# Substitutions in a minibinder against a Bacteroidales peptidyl-prolyl cis-trans isomerase

The starting design was a 68-residue minibinder that laid its first and third helices against a peptidyl-prolyl cis-trans isomerase from Bacteroidales.

Target sequence, possibly a single domain of the protein: MSKKTEYLQKNADFLAALRKEEDIKELPCGVFYRIVAEGKGVSRQPNIRSVVSVHYTGTLINGRIFDDTRRIKCPAAFRLKDVITGWQIALPRMHVGDRWIIYIPSEAGYGKRAIGQIPGNSTLIFDVELLSIA

Starting binder sequence: DEEEVRELLMRVQRALRTNDVEGFRRAVKELKRALKRSDPEYVREVLRHVENFVRGPHRGPFRRAFEQ

Predicted complex (target, then binder):
């Protein structure tokens, strides 16, 4: 089995196993999430045109961290219309103060192309805290 | 210091959002100077974070500015 085929299978197996977990919720396009914490008393949600401020840690299924705003101690700001499909699906359902783990299949992420330290066909795992909406 | 790095990172992010390659170039140059006395592992993490924003399609000019 080639390295590419083996990696594809590992990512597929990961998502199949994830689907069976009780605390996992499913969104369109094969995106899953798990709630880590919910915001208190404030119910603002972003929309596709919002600029959001987030802390996040991004990892691959093997545990490799490819980005971590918490380690650099600086939140990131994104316009939602410009981010990957998986974030466009998940973040509008979050409220300010929420912290979710979002699981994004490669089809809703970076697809077949390798991007920096992220191999093609990678499931992306984001621990995201929604800090504010600009 | 950390506040200066944070401000420069925010400038980098704004330049990316506004498609401002020259603003990005200046902010990255200032960021690299501010990082000269920082812990090497922290520097690697900051620069990796910025690199992640410039490796996608349509980011050629930003990537070239970052790699200078």
């Amino acid at each position: 089995m080639s390295k590419k085929t083996e990696y594809l299978q590992k990512n597929a197996d990961f998502l199949a196993a994830l689907r069976k977990e009780e605390d996992i919720k499913e969104l369109p396009c094969g995106v899953f999430y798990r709630i880590v914490a919910e915001g208190k008393g404030v119910s603002r949600q972003p929309n596709i045109r919002s600029v959001v401020s987030v802390h996040y840690t991004g990892t691959l299924i093997n545990g490799r961290i490819f980005d971590d705003t918490r380690r650099i101690k600086c939140p990131a700001a994104f316009r939602l219309k410009d981010v990957i499909t998986g974030w466009q699906i998940a973040l509008p359902r979050m409220h300010v103060g929420d912290r979710w783990i979002i699981y994004i299949p490669s089809e809703a992420g970076y697809g077949k192309r390798a991007i920096g330290q992220i191999p093609g066909n990678s499931t992306l795992i984001f621990d995201v805290e929604l800090l504010s909406i600009a | 210091d950390e506040e200066e790095v944070r401000e420069l990172l925010m400038r980098v992010q704004r330049a990316l959002r506004t498609n401002d390659v020259e603003g990005f170039r200046r902010a990255v140059k200032e960021l690299k100077r501010a990082l000269k006395r920082s812990d090497p592992e922290y520097v690697r993490e900051v620069l990796r974070h910025v690199e992640n924003f410039v490796r996608g399609p349509h980011r050629g000019p930003f990537r070239r500015a970052f790699e200078q």

On binder helix 1, E2 formed a salt bridge with target K73, R6 and L9 rested on target C74, and Q13 lay against target A76 while hydrogen bonding to the backbone on either side. On helix 3, E41 and E45 paired with target R71, while Y42, V46 and H49 gathered around target I72. Binder H49 and N52 hydrogen bonded to target D67, R48 reached target Q117, and F53 met target F78. In the following loop, R55 leaned on target I115.

Every structure here was modelled, and every binding outcome is a prediction drawn from the modelled interface, not a measurement. Each trial made substitutions in the binder, working from the best design so far.

## Trial 1: V46I

V46I sharply decreased predicted affinity. V46, on helix 3, had sat against target I72, and the variant could not be placed reliably on the target. Isoleucine adds only one methylene group, which suggests that this spot had little spare room.

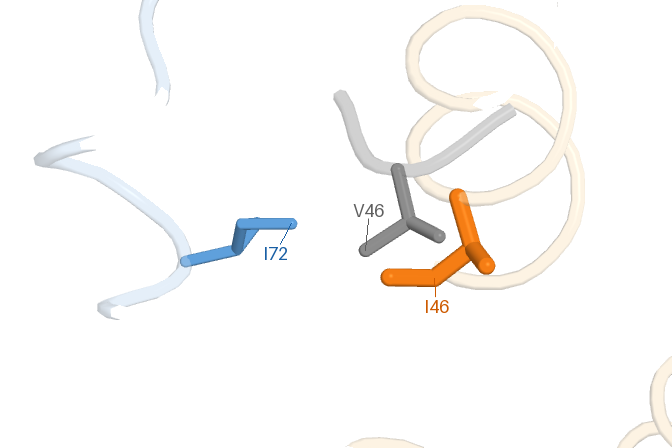
V46I beside target I72, with the old side chain in gray, the new one in orange and target residues in blue. In every panel, a dashed line is a polar contact in that particular model; only those that persist from model to model count as bonds in the text.

## Trial 2: R17A/R48L/R55N

Computed binding went down with R17A/R48L/R55N. Binder R17 had only grazed target A77 and R79, whereas R48 had hydrogen bonded to target Q117 and R55 had lain on target I115. The shorter replacements may have lacked the reach of arginine, but their positions were uncertain and their effects cannot be separated.

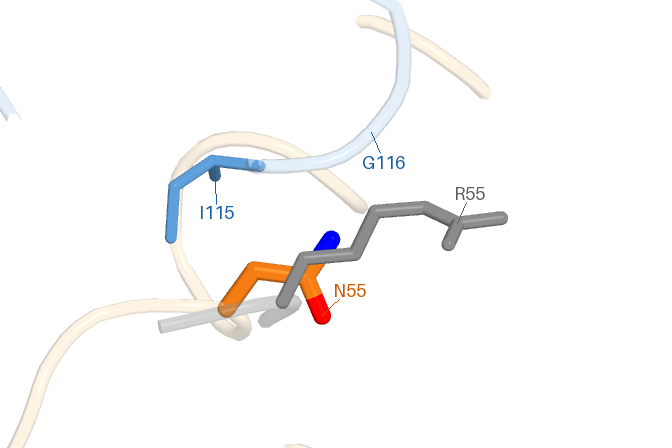
R55N with target I115 and G116.

## Trial 3: Q13F

The Q13F variant was predicted to bind much more weakly. Glutamine had hydrogen bonded to the backbone of target P75 and A77, which a phenylalanine side chain cannot do. Losing a polar group there may have mattered in this design, although no dependable model of the new complex emerged to show it.

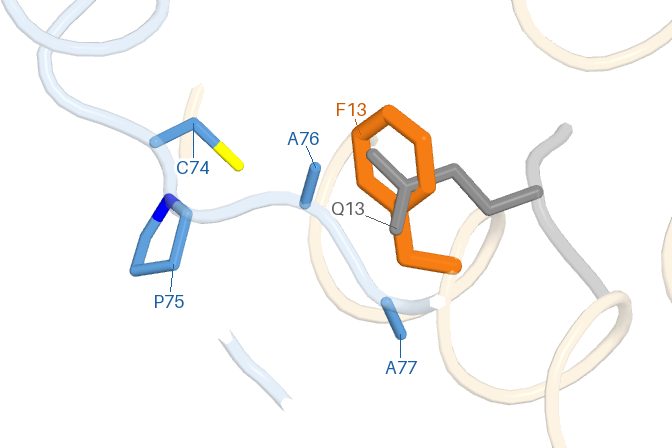
Q13F alongside target C74, P75, A76 and A77.

## Trial 4: E2W

E2W made the modelled interaction far weaker. E2, at the start of helix 1, had formed a salt bridge with target K73, and the variant's binding position was unresolved. A large neutral ring cannot complete that charge pair, a plausible reason for the drop.

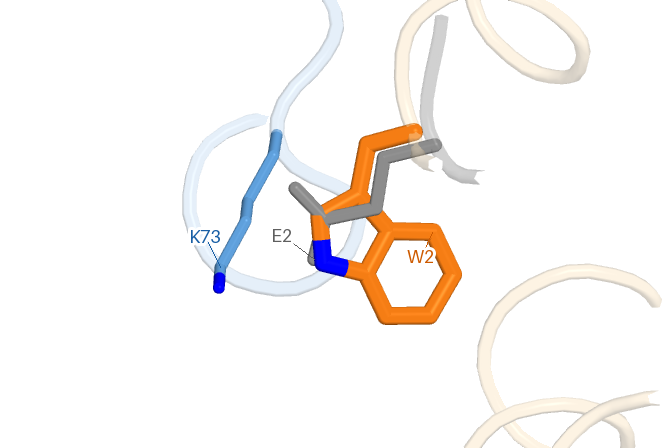
E2W near target K73, with the variant laid onto the earlier design's pose.

## Trial 5: E41D/Y42E

E41D/Y42E was predicted to impair binding severely. Binder E41 had paired with target R71, and Y42 had covered target I72 while hydrogen bonding to its backbone. The new contacts were uncertain. Putting a charge where a ring had met a hydrophobic side chain seems costly, though the shorter acid at position 41 may have contributed.

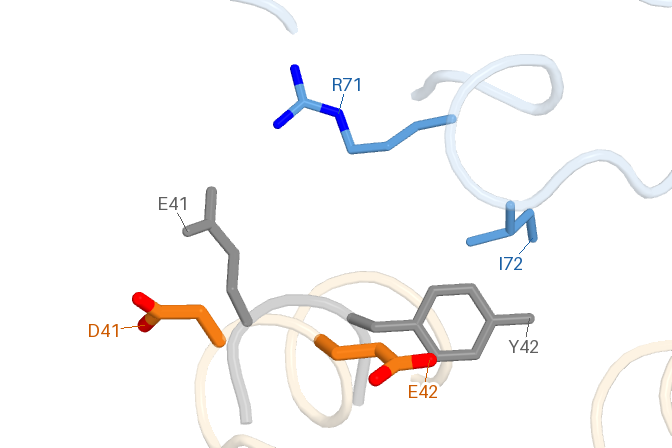
E41D/Y42E with target R71 and I72.

## Trial 6: F53L

With F53L, predicted affinity increased greatly, and the variant became the best design so far. Leucine kept the contact that phenylalanine had made from helix 3 to target F78. Elsewhere, binder R48 came near the similarly charged target R71, hardly an obvious benefit. The smaller, branched side chain may fit better against the target's ring, but the contacts alone do not explain the gain.

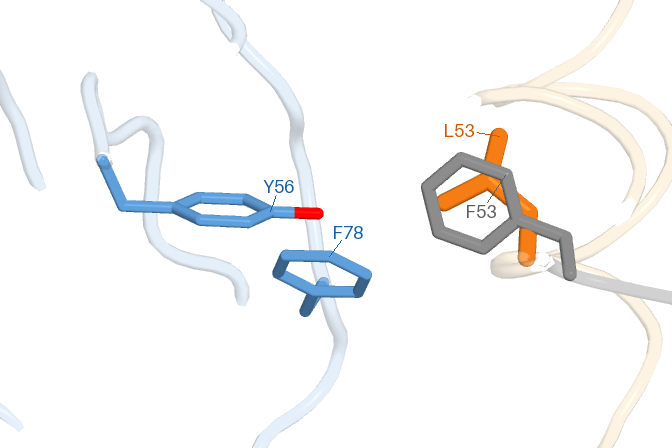
F53L with target Y56 and F78.

## Trial 7: L9F/R55Y

Adding L9F/R55Y to the F53L design sent computed binding steeply down. Both rings kept the existing partners, F9 touching target C74 and Y55 touching target I115, and binder H49 gained contact with target Y56. The added bulk may have fitted poorly at either site, but these contacts show no clear cause.

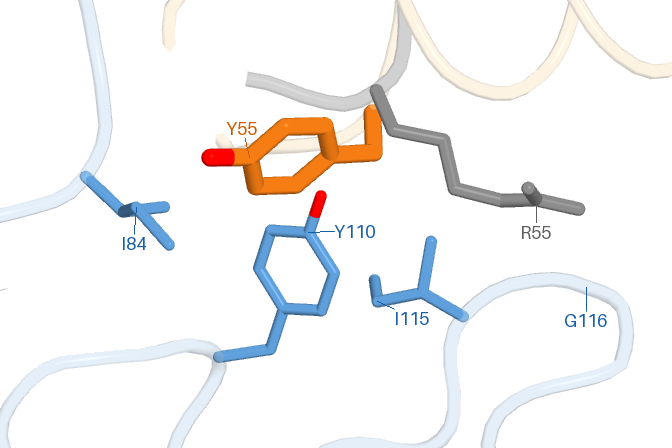
R55Y among target I84, Y110, I115 and G116.

## Trial 8: Q13L/H49I/R55S

The modelled interaction got much weaker with Q13L/H49I/R55S. Binder Q13 had hydrogen bonded to the backbone of target P75, H49 had bridged target D67 and I72, and R55 had rested on target I115. No trustworthy arrangement was found for the variant. Leucine and isoleucine side chains cannot hydrogen bond, which could account for part of the loss.

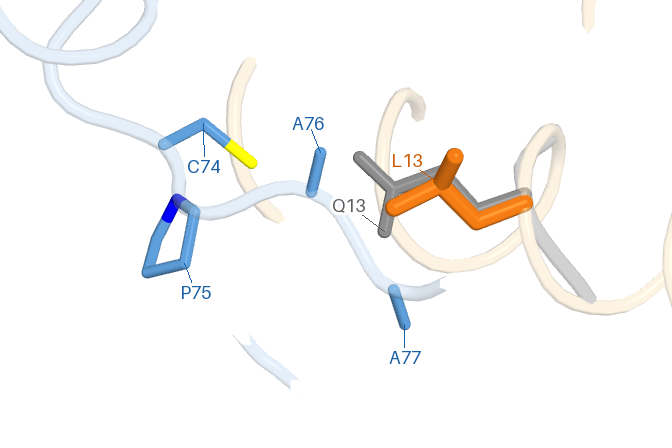
Q13L by target C74 through A77, with the variant superimposed on the earlier design's pose.

## Trial 9: Y42F

Y42F left predicted affinity about the same and was not kept. Phenylalanine still lay against target I72 but lost tyrosine's hydrogen bond to its backbone, and binder R48 was no longer close to target R71. The ring therefore seems to matter more here than the hydroxyl.

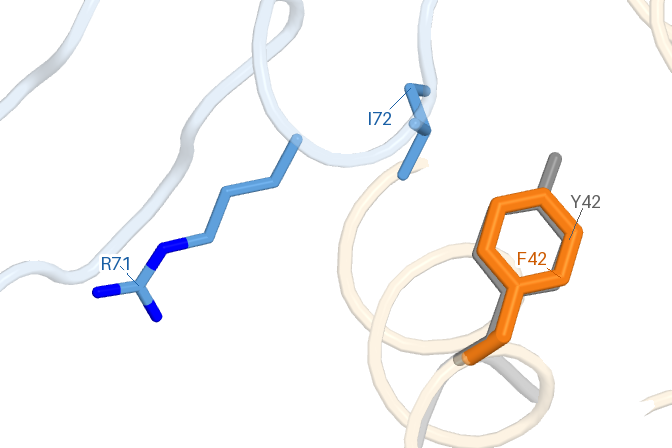
Y42F next to target R71 and I72.

## Trial 10: L9W/H49V/R55L

Predicted affinity decreased markedly with L9W/H49V/R55L. Binder L9 had touched target C74, H49 had engaged target D67 and I72, and R55 had met target I115. Where the replacements sat was unclear. Valine cannot supply histidine's hydrogen bond, and tryptophan may have crowded position 9, but neither was tested alone.

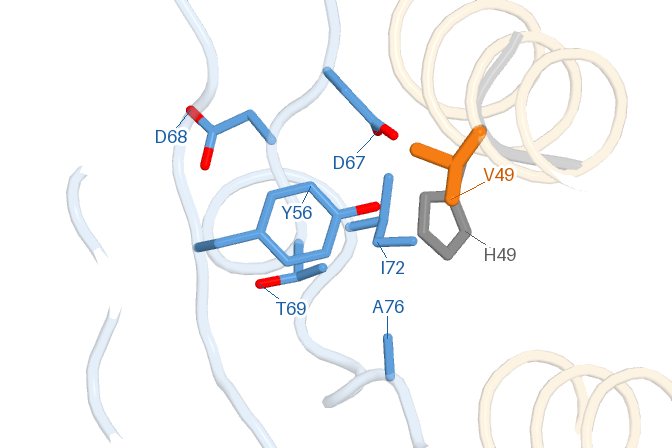
H49V amid target Y56, D67, T69 and I72, with the variant overlaid on the earlier design's pose.

## Trial 11: Q13L/R48L

Q13L/R48L gave a design predicted to bind far more weakly. Binder Q13 had hydrogen bonded to the backbone of target P75, and R48 to target Q117 and the backbone of target F66. The variant had no convincing placement. Losing those bonds may have outweighed any relief from removing a positive charge near target R71.

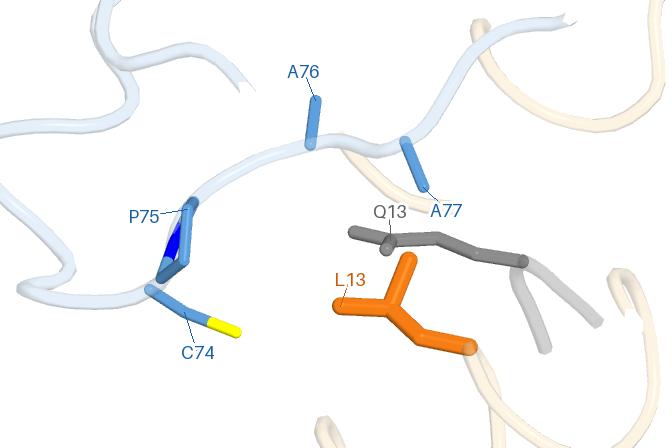
Q13L with target C74, P75, A76 and A77.

## Trial 12: R6P/Y42K/N52S

Computed binding went far down after R6P/Y42K/N52S. Binder R6 had rested on target C74, Y42 had covered target I72, and N52 had hydrogen bonded to target D67 and the F66 backbone. The new complex was too uncertain to interpret. Each substitution carried a possible cost: proline tends to disrupt helices, lysine lacks the ring, and serine has less reach than asparagine.

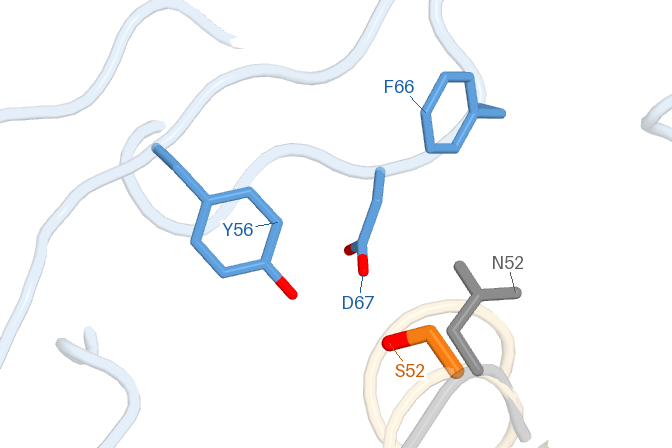
N52S near target Y56, F66 and D67, with the variant placed in the earlier design's pose.

## Trial 13: R6W/R17Q

R6W/R17Q was predicted to impair binding substantially. Binder W6 stayed on target C74. In the F53L design, R17 had lain against target V51 and A77, and Q17 exchanged those contacts for a backbone hydrogen bond with target R79. Uncovering that nonpolar patch may have hurt, although the bulky tryptophan could equally be responsible.

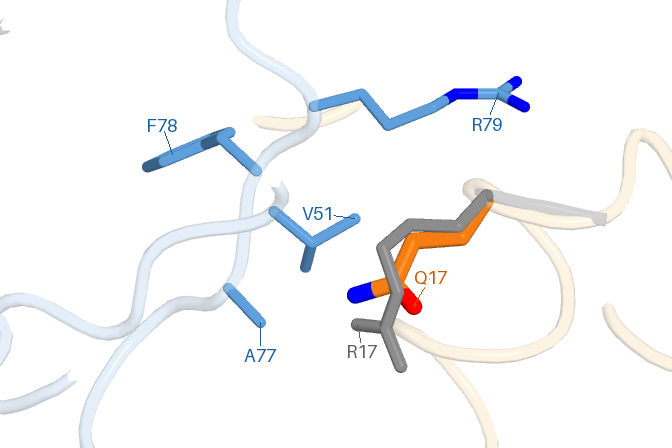
R17Q with target V51, A77, F78 and R79.

## Trial 14: R17I/E45D

The R17I/E45D variant was predicted to bind more tightly, and both substitutions joined F53L in the best design so far. Binder I17 kept the contacts with target V51 and A77, and D45 kept the salt bridge to target R71. Binder R59 gained a salt bridge with target D82, R48 was no longer near target R71, and Q13 lost its bond to the backbone of target A77. Isoleucine plausibly suits the nonpolar patch better than arginine, but the gain belongs to the pair.

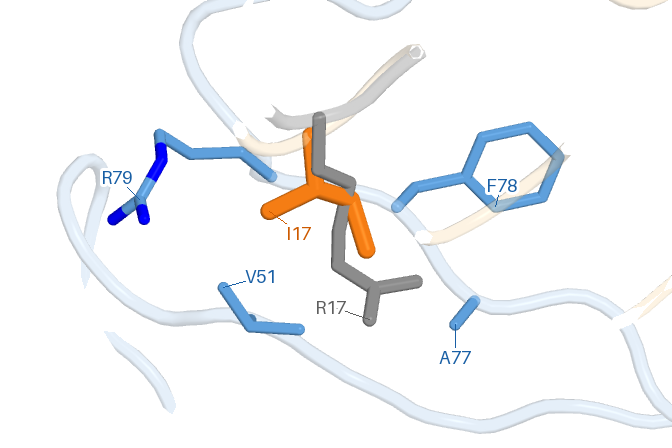
R17I with target V51, A77, F78 and R79.

## Trial 15: I17Y/D45E/R55K

I17Y/D45E/R55K weakened the modelled interaction. Binder Y17 still touched target V51 and A77, and E45 still paired with target R71. K55 kept target I115 but lacked the contact with target Y110 that R55 had by then acquired. That loss is one possible cause, along with replacing both residues introduced in trial 14.

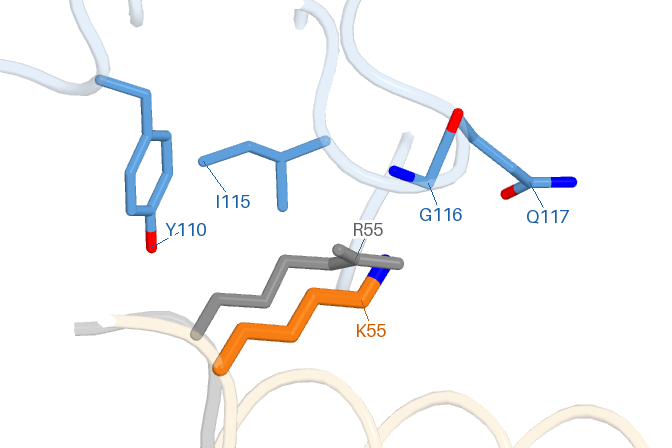
R55K beside target Y110, I115, G116 and Q117.

## Trial 16: M10R/Q13H/R55E

Computed binding went up with M10R/Q13H/R55E, and all three were carried forward. Binder E55 stayed on target I115 and formed a salt bridge with target R113, while losing contact with target Y110. H13 lay on target A76 without glutamine's hydrogen bond, and R10 made no lasting contact where methionine had brushed target C74.

Elsewhere, binder I17 reached target F78, N52 lost its close packing against target D67, and R59 lost its bridge to target D82. The new charge pair is an attractive explanation, but R55E was not tested alone.

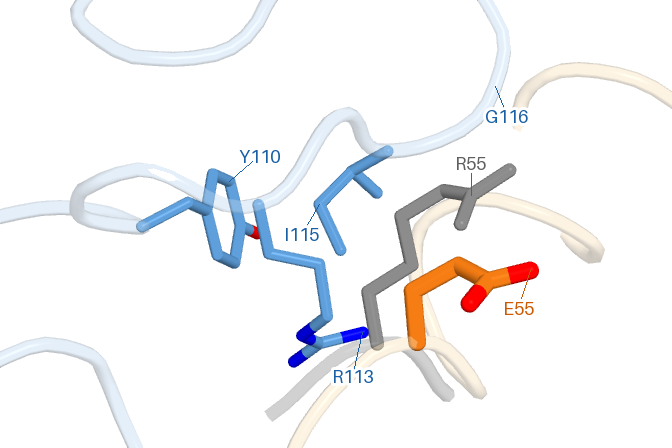
R55E with target Y110, R113, I115 and G116.

## Trial 17: R6Y/R48S/E55I

The modelled interaction was essentially unchanged by R6Y/R48S/E55I, so the trial 16 design stayed. Binder Y6 kept target C74 but not K73. S48 hydrogen bonded to target Q117 and removed a positive charge near target R64. I55 gave up the bridge to target R113 and touched target Y110 and I115. Binder H49 and N52 also gained packing against target Y56 and D67, respectively, so gains and losses may have cancelled.

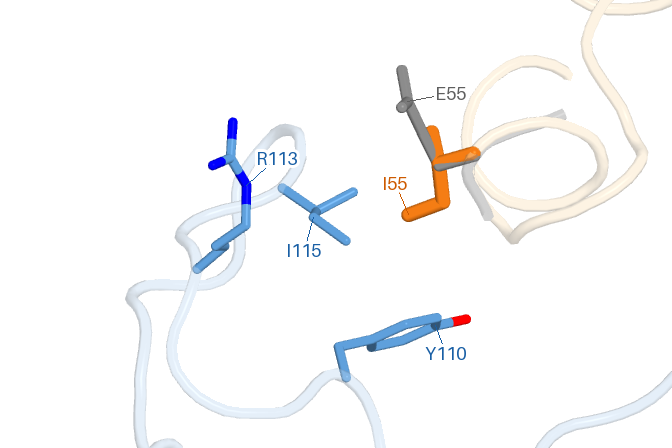
E55I among target Y110, R113 and I115.

## Trial 18: H13V

H13V decreased predicted affinity. Valine touched target A77 where histidine had touched A76, and binder I17 lost target F78, although N52 regained packing against target D67. A short, branched side chain may cover this target strand less well or shift helix 1 slightly.

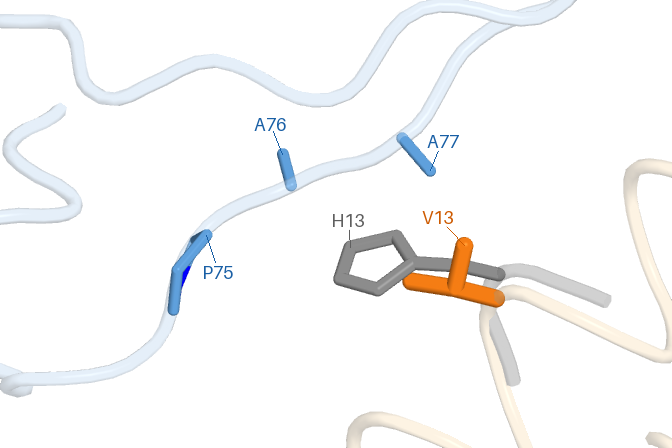
H13V by target P75, A76 and A77.

## Trial 19: H13Y

Computed binding held roughly level with H13Y, and histidine was retained. Tyrosine spread across target P75, A76 and A77, where histidine had met only A76, yet the broader contact brought no clear benefit. A large ring evidently fitted in this design, so size alone is unlikely to explain Q13F. Tyrosine's polar hydroxyl or the intervening substitutions may have made the difference.

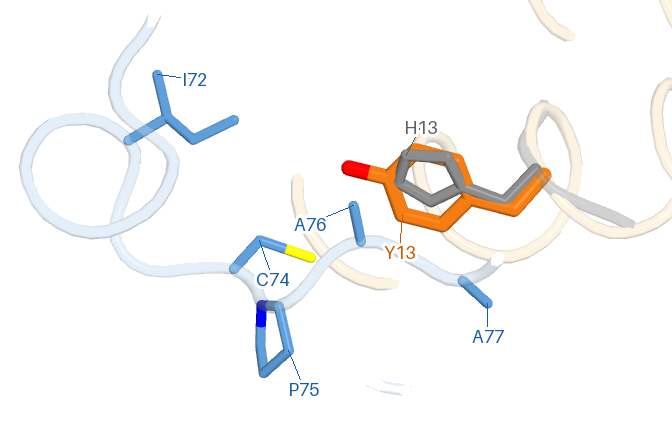
H13Y with target I72 and C74 through A77.

## The final design and what the predictions favor

The best design overall came from trial 16. It carried M10R/Q13H/R17I/E45D/F53L/R55E, had a confidently modelled interface, and was predicted to bind much more tightly than the start.

Final binder sequence: DEEEVRELLRRVHRALITNDVEGFRRAVKELKRALKRSDPEYVRDVLRHVENLVEGPHRGPFRRAFEQ

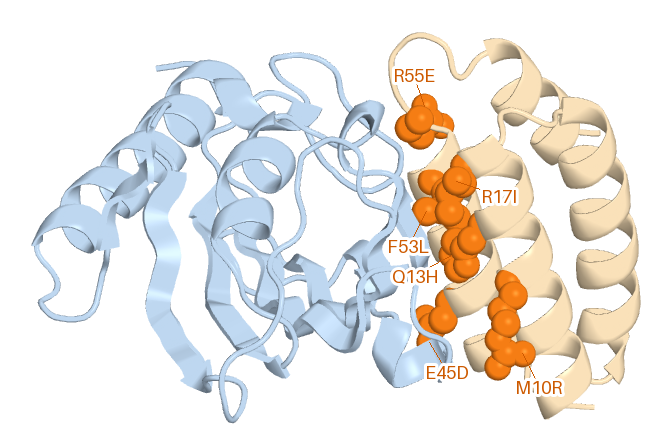
The whole final complex, with the target in pale blue, the binder in pale orange and side chains that differ from the start as orange spheres.

The predictions favor moderately sized aliphatic side chains against the target's nonpolar strand surface at V51, A77 and F78. Leucine at binder position 53 has the clearest support, while isoleucine at 17 was part of a favorable pair. Around target I72, they favor valine at binder position 46 and an aromatic ring at 42, with or without a hydroxyl.

Around these contacts, the favored design sets acids against the target's basic residues: binder E2 with target K73, D45 with target R71, and E55 with target R113. Isoleucine at 55 was also tolerated alongside tyrosine at 6 and serine at 48. Binder position 13 appears to suit a polar ring, histidine or tyrosine, over target A76. Binder H49 and N52 supply hydrogen bonds to target D67 and seem worth keeping, though they were only changed in combinations.

The predictions argue against isoleucine at binder position 46, tryptophan at 2, valine at 13 and, at least in the starting design, phenylalanine at 13. With less certainty, because the substitutions came in groups, they also disfavor aromatic residues at 9, proline or tryptophan at 6, a charge at 42, and aliphatic replacements for the polar side chains at 48 and 49.